# Nanobody substitutions against a HicB-like antitoxin

The surface covered by this nanobody ran from a strand, with its neighbouring loop, across to a helix. It offered exposed hydrophobic side chains, backbone groups free to form hydrogen bonds, and several acidic residues. The target was a HicB-like antitoxin domain-containing protein from Secundilactobacillus malefermentans.

Target sequence: MQNDMVSYPAVLTPLENDHFLISFPDIPGAFATAPCLSDAFSLAVDTLGSALLDRPNLPLPSDPPKNQFGPDGSLTILISVDLTHVA

Starting nanobody: EVQLVESGGGLVQAGGSLRLSCAASGFTFPIDIMYWYRQAPGKEREWVAAITYDGRQLYADSVKGRFTISRDNSKNTVYLQMNSLKPEDTAVYYCNVQVPTRSPHYDRYWGQGTQVTVSS

Folding the sequences together gives this model.
């Protein structure tokens, strides 16, 4: 088990042209866009890692929603990052 | 050279309005997401609003319904229309662009900031 693993919910929201907005409800201002869903998973990891490097204290993660699919076609997933590999 | 230049700040009474602008120059590619942040004295910098290249607007809860973010992609310029201003909105407002470099790293570019002061 990794000693420095942290996890946060990420919301992947469809945009025009099959792009996706990546957002983190617990981390205001942590956004990215990806050109497709497969890129969105990878970019979400990078976005989370980068956002946590800027903070002296880590935000408290929210519980993910019971239904991972939102009414706007969004998808909520848990994203984990190993803080020892963020640099 | 990359530059972000904010303008439009000033002193206004509570309930008033201001419009901030930020012109970005020196980028060799389309800027994806443009951001507004603010920092009051003695407080941490906080995110205010963001807008994607295709115009999707994102707001912090404290400003929803009062602030409107917009952009002009032909000028690489982002705007923040601030209505119904409150003394709590007093801060230095910063324009921000984040550019992915090598994963997972981002280059972050900040403007110099523009002061907004809301008197009661």
């Amino acid at each position: 088990m990794q000693n420095d693993m942290v996890s946060y919910p990420a919301v992947l929201t469809p945009l025009e042209n099959d792009h996706f907005l990546i957002s983190f409800p617990d981390i205001p201002g942590a956004f990215a866009t990806a050109p497709c869903l497969s890129d969105a998973f990878s970019l979400a990891v990078d976005t989370l890692g980068s956002a946590l490097l800027d903070r002296p204290n880590l935000p408290l993660p929210s519980d993910p929603p019971k239904n991972q699919f939102g009414p706007d076609g969004s998808l909520t997933i848990l994203i984990s990052v190993d803080l020892t590999h963020v640099a | 050279e990359v530059q972000l230049v904010e303008s439009g700040g000033g002193l206004v009474q509570a309930g008033g309005s201001l419009r901030l602008s930020c012109a970005a120059s020196g980028f060799t590619f389309p800027i994806d997401i443009m951001y507004w942040y603010r920092q009051a004295p003695g407080k941490e910098r906080e995110w205010v609003a963001a807008i994607t290249y295709d115009g999707r607007q994102l707001y912090a809860d404290s400003v929803k319904g009062r602030f409107t973010i917009s952009r002009d992609n032909s000028k690489n310029t982002v705007y923040l229309q601030m209505n119904s201003l409150k003394p709590e909105d007093t801060a230095v407002y910063y324009c921000n662009v984040q550019v992915p470099t090598r994963s997972p790293h981002y280059d972050r570019y900040w403007g110099q900031g523009t002061q907004v002061t809301v008197s009661s």

Residues were numbered sequentially along each chain, without an antibody numbering scheme. Every structure and outcome here was computed, and none was confirmed by experiment.

In the starting model, binder I33, W47, A50 and L58 gathered around target F31, and binder Y35 hydrogen-bonded to its backbone. Binder D32 bonded to target T33, while CDR3 reached target D46, T47, S50 and D54. Each design was built on the reference, meaning the best design so far, and compared with it. Substitutions always refer to the binder.

## D54R+L58I+R108Y

In the D54R+L58I+R108Y variant, the predicted interaction with the target was greatly weakened. Binder D54 had sat near the like charge of target E16, L58 had rested on target L21 and F31, and R108 had bonded to target S50 and formed a salt bridge with target D54. The variant could not be placed reliably. Losing the salt bridge may have outweighed any relief near E16, and the starting design remained the reference.

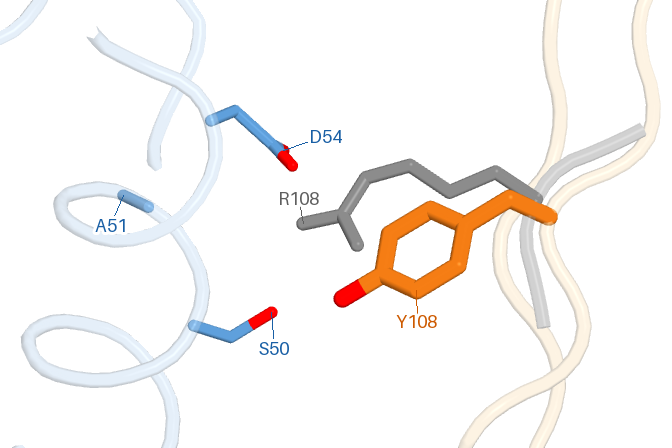
R108Y laid onto the earlier pose near target S50, A51 and D54, with the old side chain gray, the new one orange and target residues blue. The close-ups each come from a single predicted structure, whose polar contacts are dashed; the description keeps to bonds found in a majority of the models.

## D54T+S103A+H105L

Binding-wise, D54T+S103A+H105L was predicted to be impaired. Binder T54 only grazed target E16, A103 gave up serine's faint contact with target D46, and L105 brushed D46 instead of target A87. The pose shifted, and binder Y106 and R108 both let go of target S50. Removing the charge clash was not enough in this combination.

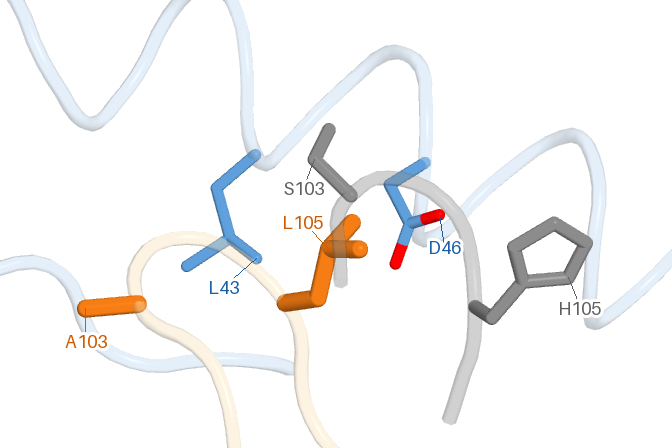
H105L and S103A near target L43 and D46, with the old binder laid onto the new pose.

## D32Y+S103M+Y106V

Compared with the reference, the binder carrying D32Y+S103M+Y106V showed a large loss of predicted affinity. Binder D32 had bonded to target T33, Y106 had bonded to target T47 and leaned on S50, and S103 had been marginal. No dependable pose emerged, perhaps because polar anchors on both the strand and the helix were replaced together.

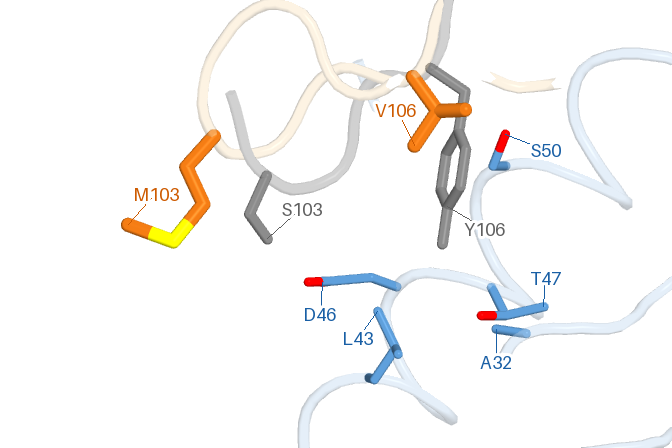
Y106V and S103M laid onto the earlier pose, near target A32, L43, D46, T47 and S50.

## L58M+S103K+P104T

Relative to the reference, L58M+S103K+P104T strengthened the modelled association. Binder M58 kept leucine's contacts with target L21 and F31, a hydrophobic patch suited to a flexible, nonpolar chain. Binder K103 lightly touched target L43, and T104 brushed L43 and D46, where proline had pressed against D46.

The clearer changes lay elsewhere. Binder Y35 gained contact with target G29, Q98 bonded to the backbone of target F31, and Y106 settled against target A32. Binder Y106 and R108 left target S50, with R108 now bonding to the backbone of target G29. Replacing the rigid proline may have let CDR3 settle toward the strand, though no substitution was tested alone. All three were carried into the new reference.

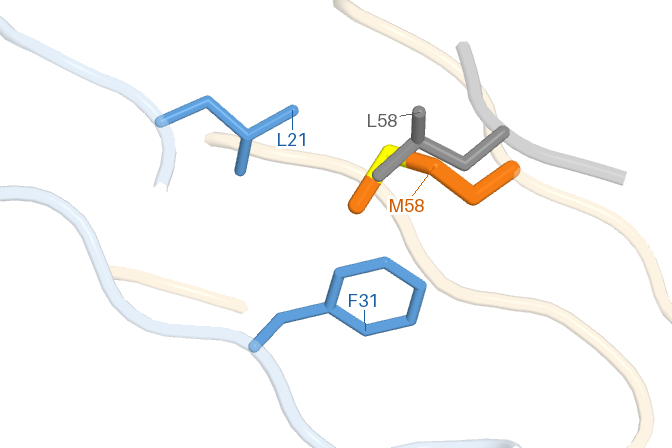
L58M beside target L21 and F31.

## D32Y+R108Q

I would call D32Y+R108Q a heavy loser for predicted binding. Binder D32 had bonded to both the side chain and backbone of target T33, and R108 to the backbone of target G29. The variant had no trustworthy pose. A bulky tyrosine probably could not reproduce aspartate's close bonding, and glutamine may have been too short to reach G29.

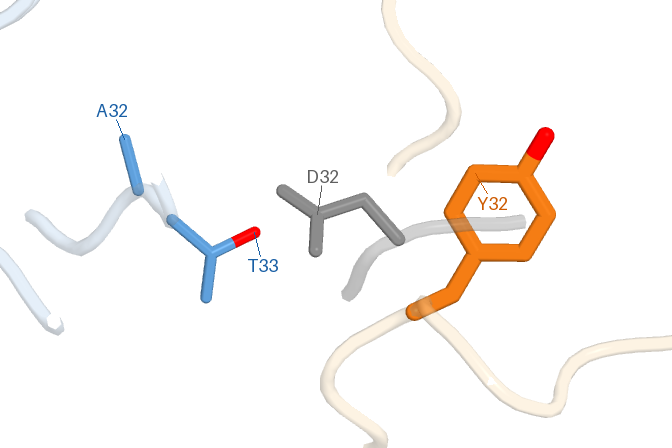
D32Y beside target A32 and T33.

## D54N+H105T

Against D54N+H105T, the reference was predicted to be much the better binder. Binder position 54 had no lasting target contact before or after, and position 105 skimmed target L43 and D46 either way. These local contacts did not explain the result. Further off, however, binder Y35 and R108 lost target G29, and Y106 lost target A32.

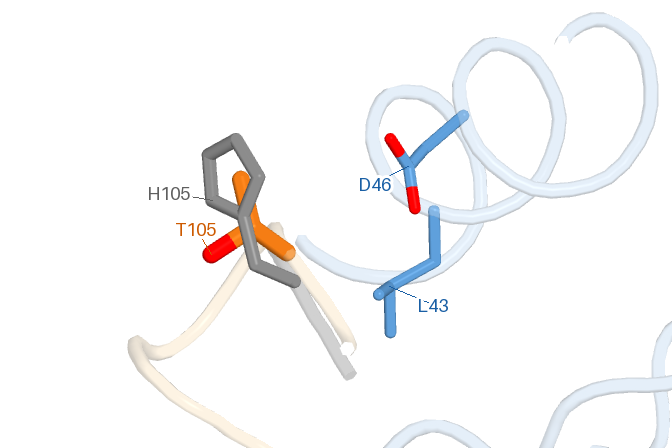
H105T near target L43 and D46.

## Y106D+R108S

In the Y106D+R108S variant, the computed interaction was weakened. Binder Y106 had lain against target A32 and L43, and R108 had reached the backbone of target G29. Neither shorter replacement kept a stable contact, the pose moved, and binder Y35 also lost G29. Aspartate was plausibly a poor match for a hydrophobic spot near acidic target D46.

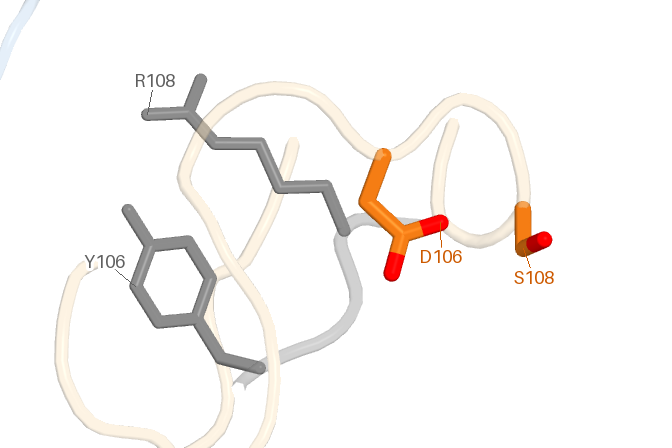
Y106D and R108S with the old binder laid onto the new pose, and no target residue close enough to draw.

## D32P+Y35H+D54Y

Predicted binding was severely impaired for D32P+Y35H+D54Y. Binder D32 had held target T33, and Y35 had covered target G29 and F31 while bonding to the F31 backbone. Binder D54 had made no consistent contact. The new complex was too uncertain to read, but proline has no side-chain bonding group and histidine has less reach than tyrosine, so both anchors may have failed.

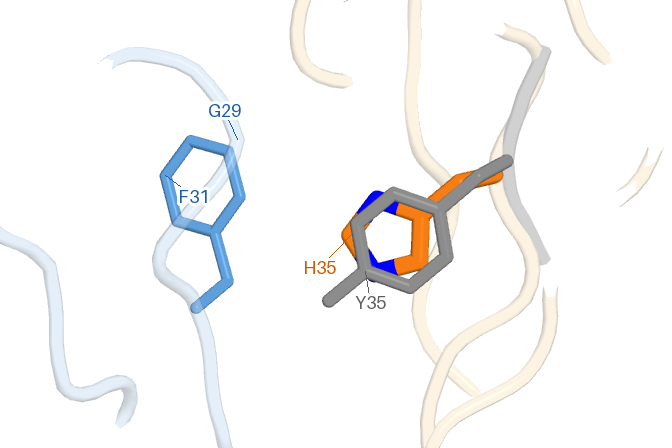
Y35H beside target G29 and F31.

## I33F+K103A+Y106W

The binder carrying I33F+K103A+Y106W showed a steep fall in predicted affinity. Binder F33 kept isoleucine's contacts with target F31, A32 and T33 and added L21. Binder W106 kept target A32 and L43, added D46 and T47, and bonded to D46 through backbone. Binder A103 only grazed target D39 and L43.

Binder R108, though, lost its bond to target G29. The larger rings may have disturbed the fit; touching more of the target did not make a better design.

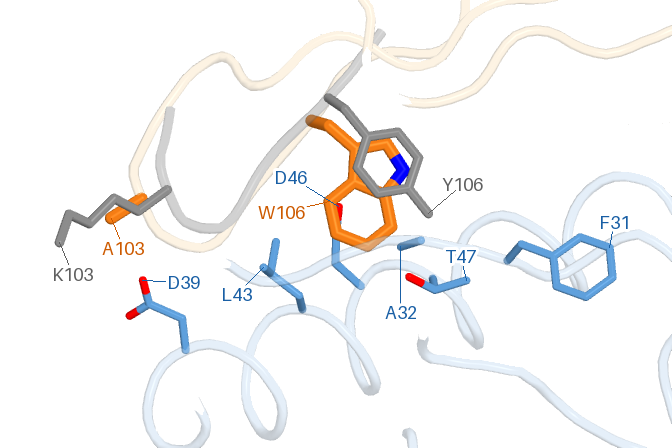
Y106W and K103A among target F31, A32, D39, L43, D46 and T47.

## D32Y+M58F+Y106P

Relative to the reference, D32Y+M58F+Y106P sharply weakened the predicted association. The substitutions replaced the binder's aspartate at target T33, its methionine over target L21 and F31, and its tyrosine against target A32 and L43. No convincing pose was found. Proline may have distorted CDR3, but D32Y had already appeared in other poorly ranked designs.

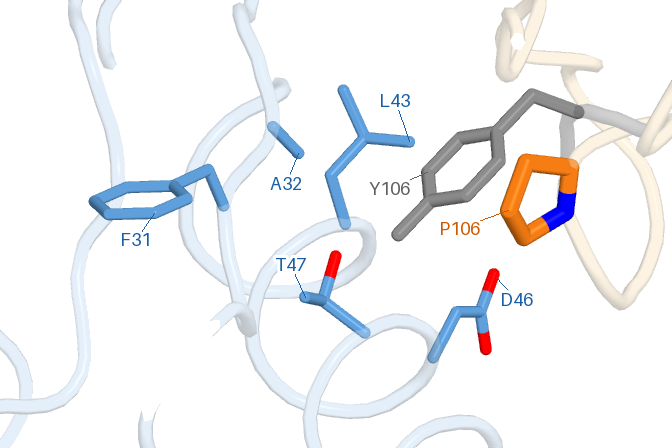
Y106P near target F31, A32, L43, D46 and T47.

## I33L+D54N+R108K

I would count I33L+D54N+R108K a loser for modelled binding. Binder L33 preserved the contacts with target F31, A32 and T33, and N54 came faintly against target E16. Binder K108 kept a positive charge but lost the bond to the target G29 backbone. This suggested that arginine's reach and bonding geometry mattered beyond its charge.

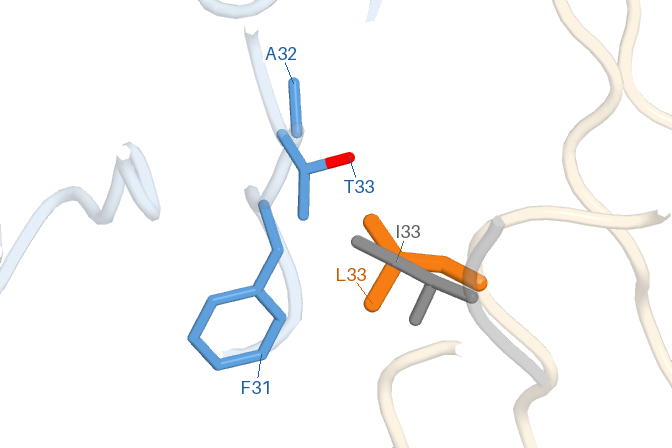
I33L beside target F31, A32 and T33.

## T52S+R56N

Against T52S+R56N, the reference remained the better binder in the prediction. Binder T52 had skimmed target L21 and T33, whereas serine skimmed only T33. Binder R56 had lain across target L15 and L21, whereas asparagine scarcely reached L15. Arginine's long aliphatic stem can serve as a hydrophobic surface, and shortening both residues probably left these leucines less covered.

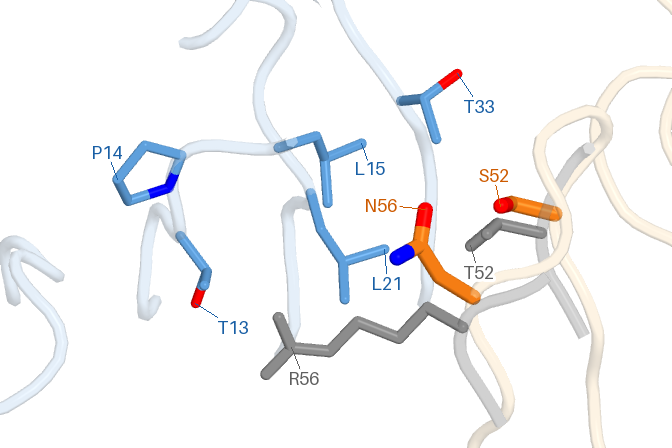
R56N and T52S near target T13, P14, L15, L21 and T33.

## D32H+M58W

In the D32H+M58W variant, the predicted interaction was much weaker. Binder H32 still touched target T33 but traded aspartate's bonds there for a bond to target H19. Binder W58 retained target L21 and F31. Binder P100 gained target L43 and K103 gained a backbone bond to target S42, while binder D54 approached the like charge of target E16.

Meanwhile, binder Y35 and R108 lost target G29, and Q98 lost the F31 backbone. The new contacts apparently could not replace the hold along the strand and loop.

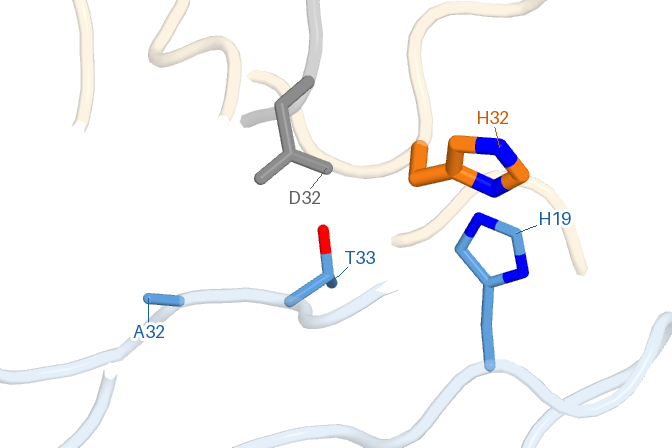
D32H beside target H19, A32 and T33.

## I33F+Q98W

Binding-wise, I33F+Q98W was predicted to be badly impaired. Binder I33 had fitted against target F31, A32 and T33, and Q98 had bonded to the F31 backbone. The variant could not be positioned with confidence. Two larger rings may have crowded the centre of the interface while removing glutamine's amide.

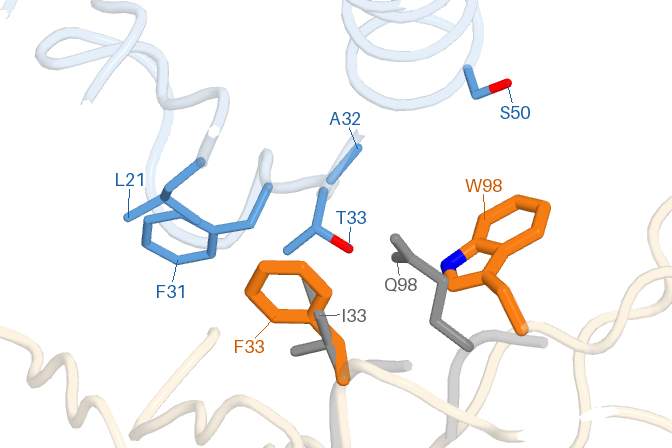
I33F and Q98W laid onto the earlier pose, near target L21, F31, A32, T33 and S50.

## I33W+Y35D+Y106F

Compared with the reference, the binder carrying I33W+Y35D+Y106F lost a great deal of predicted affinity. Binder I33 and Y35 had together covered target G29 and F31 through T33, and Y106 had met target A32 and L43. No reliable pose remained. Y106F removed only a hydroxyl, so the added bulk at 33 and the short, charged side chain at 35 were likelier causes.

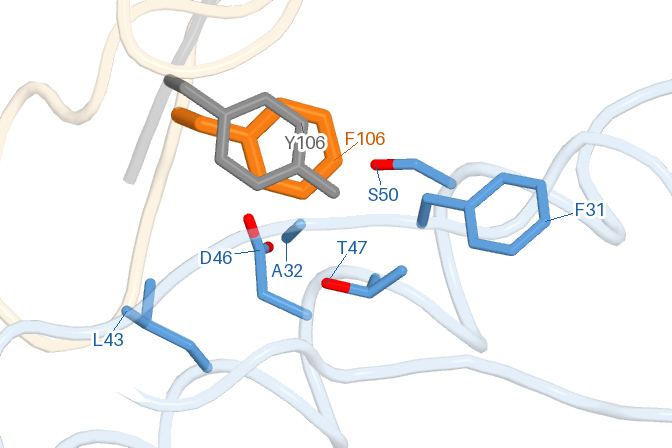
Y106F near target F31, A32, L43, D46, T47 and S50.

## D32K+Y35H+A50L

Relative to the reference, D32K+Y35H+A50L greatly weakened the computed association. Binder D32 and Y35 had supplied bonds to target T33 and F31, and the small A50 had sat against F31. The variant's placement was uncertain. Lysine cannot accept hydrogen bonds as aspartate does, and leucine may have needed more room than F31 allowed.

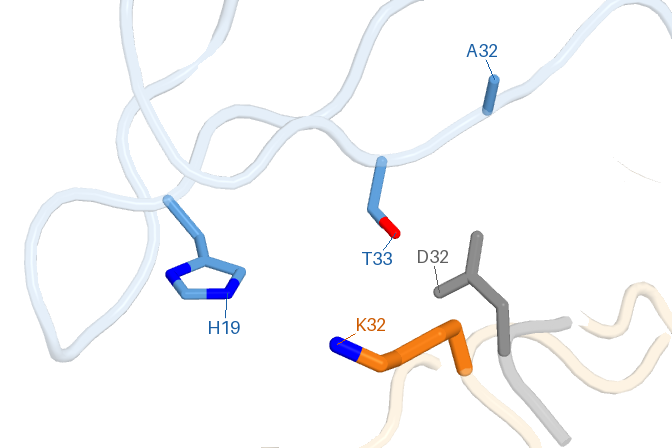
D32K near target H19, A32 and T33.

## F29L+Y106R

I would call F29L+Y106R a winner for predicted binding. Binder position 29 made no lasting target contact with either side chain. Binder R106 gave up tyrosine's contact with target A32 but kept L43, bonded to the backbone of target T33, and made a backbone hydrogen bond with target D46. Binder H105 now leaned on and bonded to D46, and T52 closed onto target T33.

Arginine probably suited this spot because its stem could lie along leucine while its tip reached the strand. An indirect contribution from F29L could not be excluded, and both substitutions were kept.

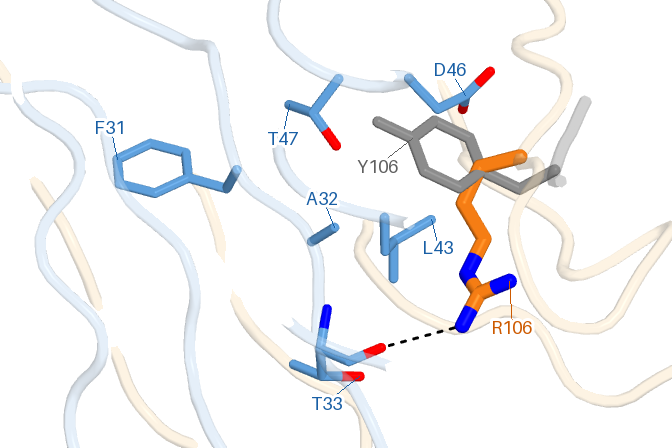
Y106R among target F31, A32, T33, L43, D46 and T47.

## The resulting design

The best design overall carried F29L+L58M+S103K+P104T+Y106R. It was predicted to bind far better than the start, with a confidently modelled interface.

Final nanobody: EVQLVESGGGLVQAGGSLRLSCAASGFTLPIDIMYWYRQAPGKEREWVAAITYDGRQMYADSVKGRFTISRDNSKNTVYLQMNSLKPEDTAVYYCNVQVPTRKTHRDRYWGQGTQVTVSS

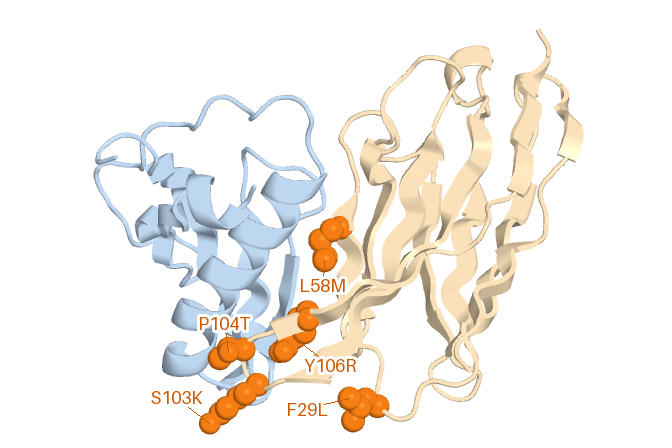
The whole final complex, with the target pale blue, the binder pale orange and side chains that differ from the start as orange spheres.

## What this target wants

The predictions favored a close hydrophobic fit around target F31, supplied by binder I33, Y35, W47, a small A50 and a flexible M58, with R56 covering target L15 and L21. They also favored hydrogen bonds to the exposed target backbone: binder D32 and R106 to T33, Y35 and Q98 to F31, and R108 to G29. Along the target helix, the preferred CDR3 placed K103 against D39, T104 against S42, R106 against L43 and a hydrogen-bonding H105 at D46.

The predictions disfavored designs that replaced binder D32, Y35 or R108, put aromatic bulk at 33, 58 or 98, or shortened 52 and 56. No design that removed the charge of binder D54 came out ahead. Position 106 did best with long, flexible arginine, while designs with short residues, proline or other rings there fell behind. Because substitutions always came in groups, these preferences remained inferences about individual positions.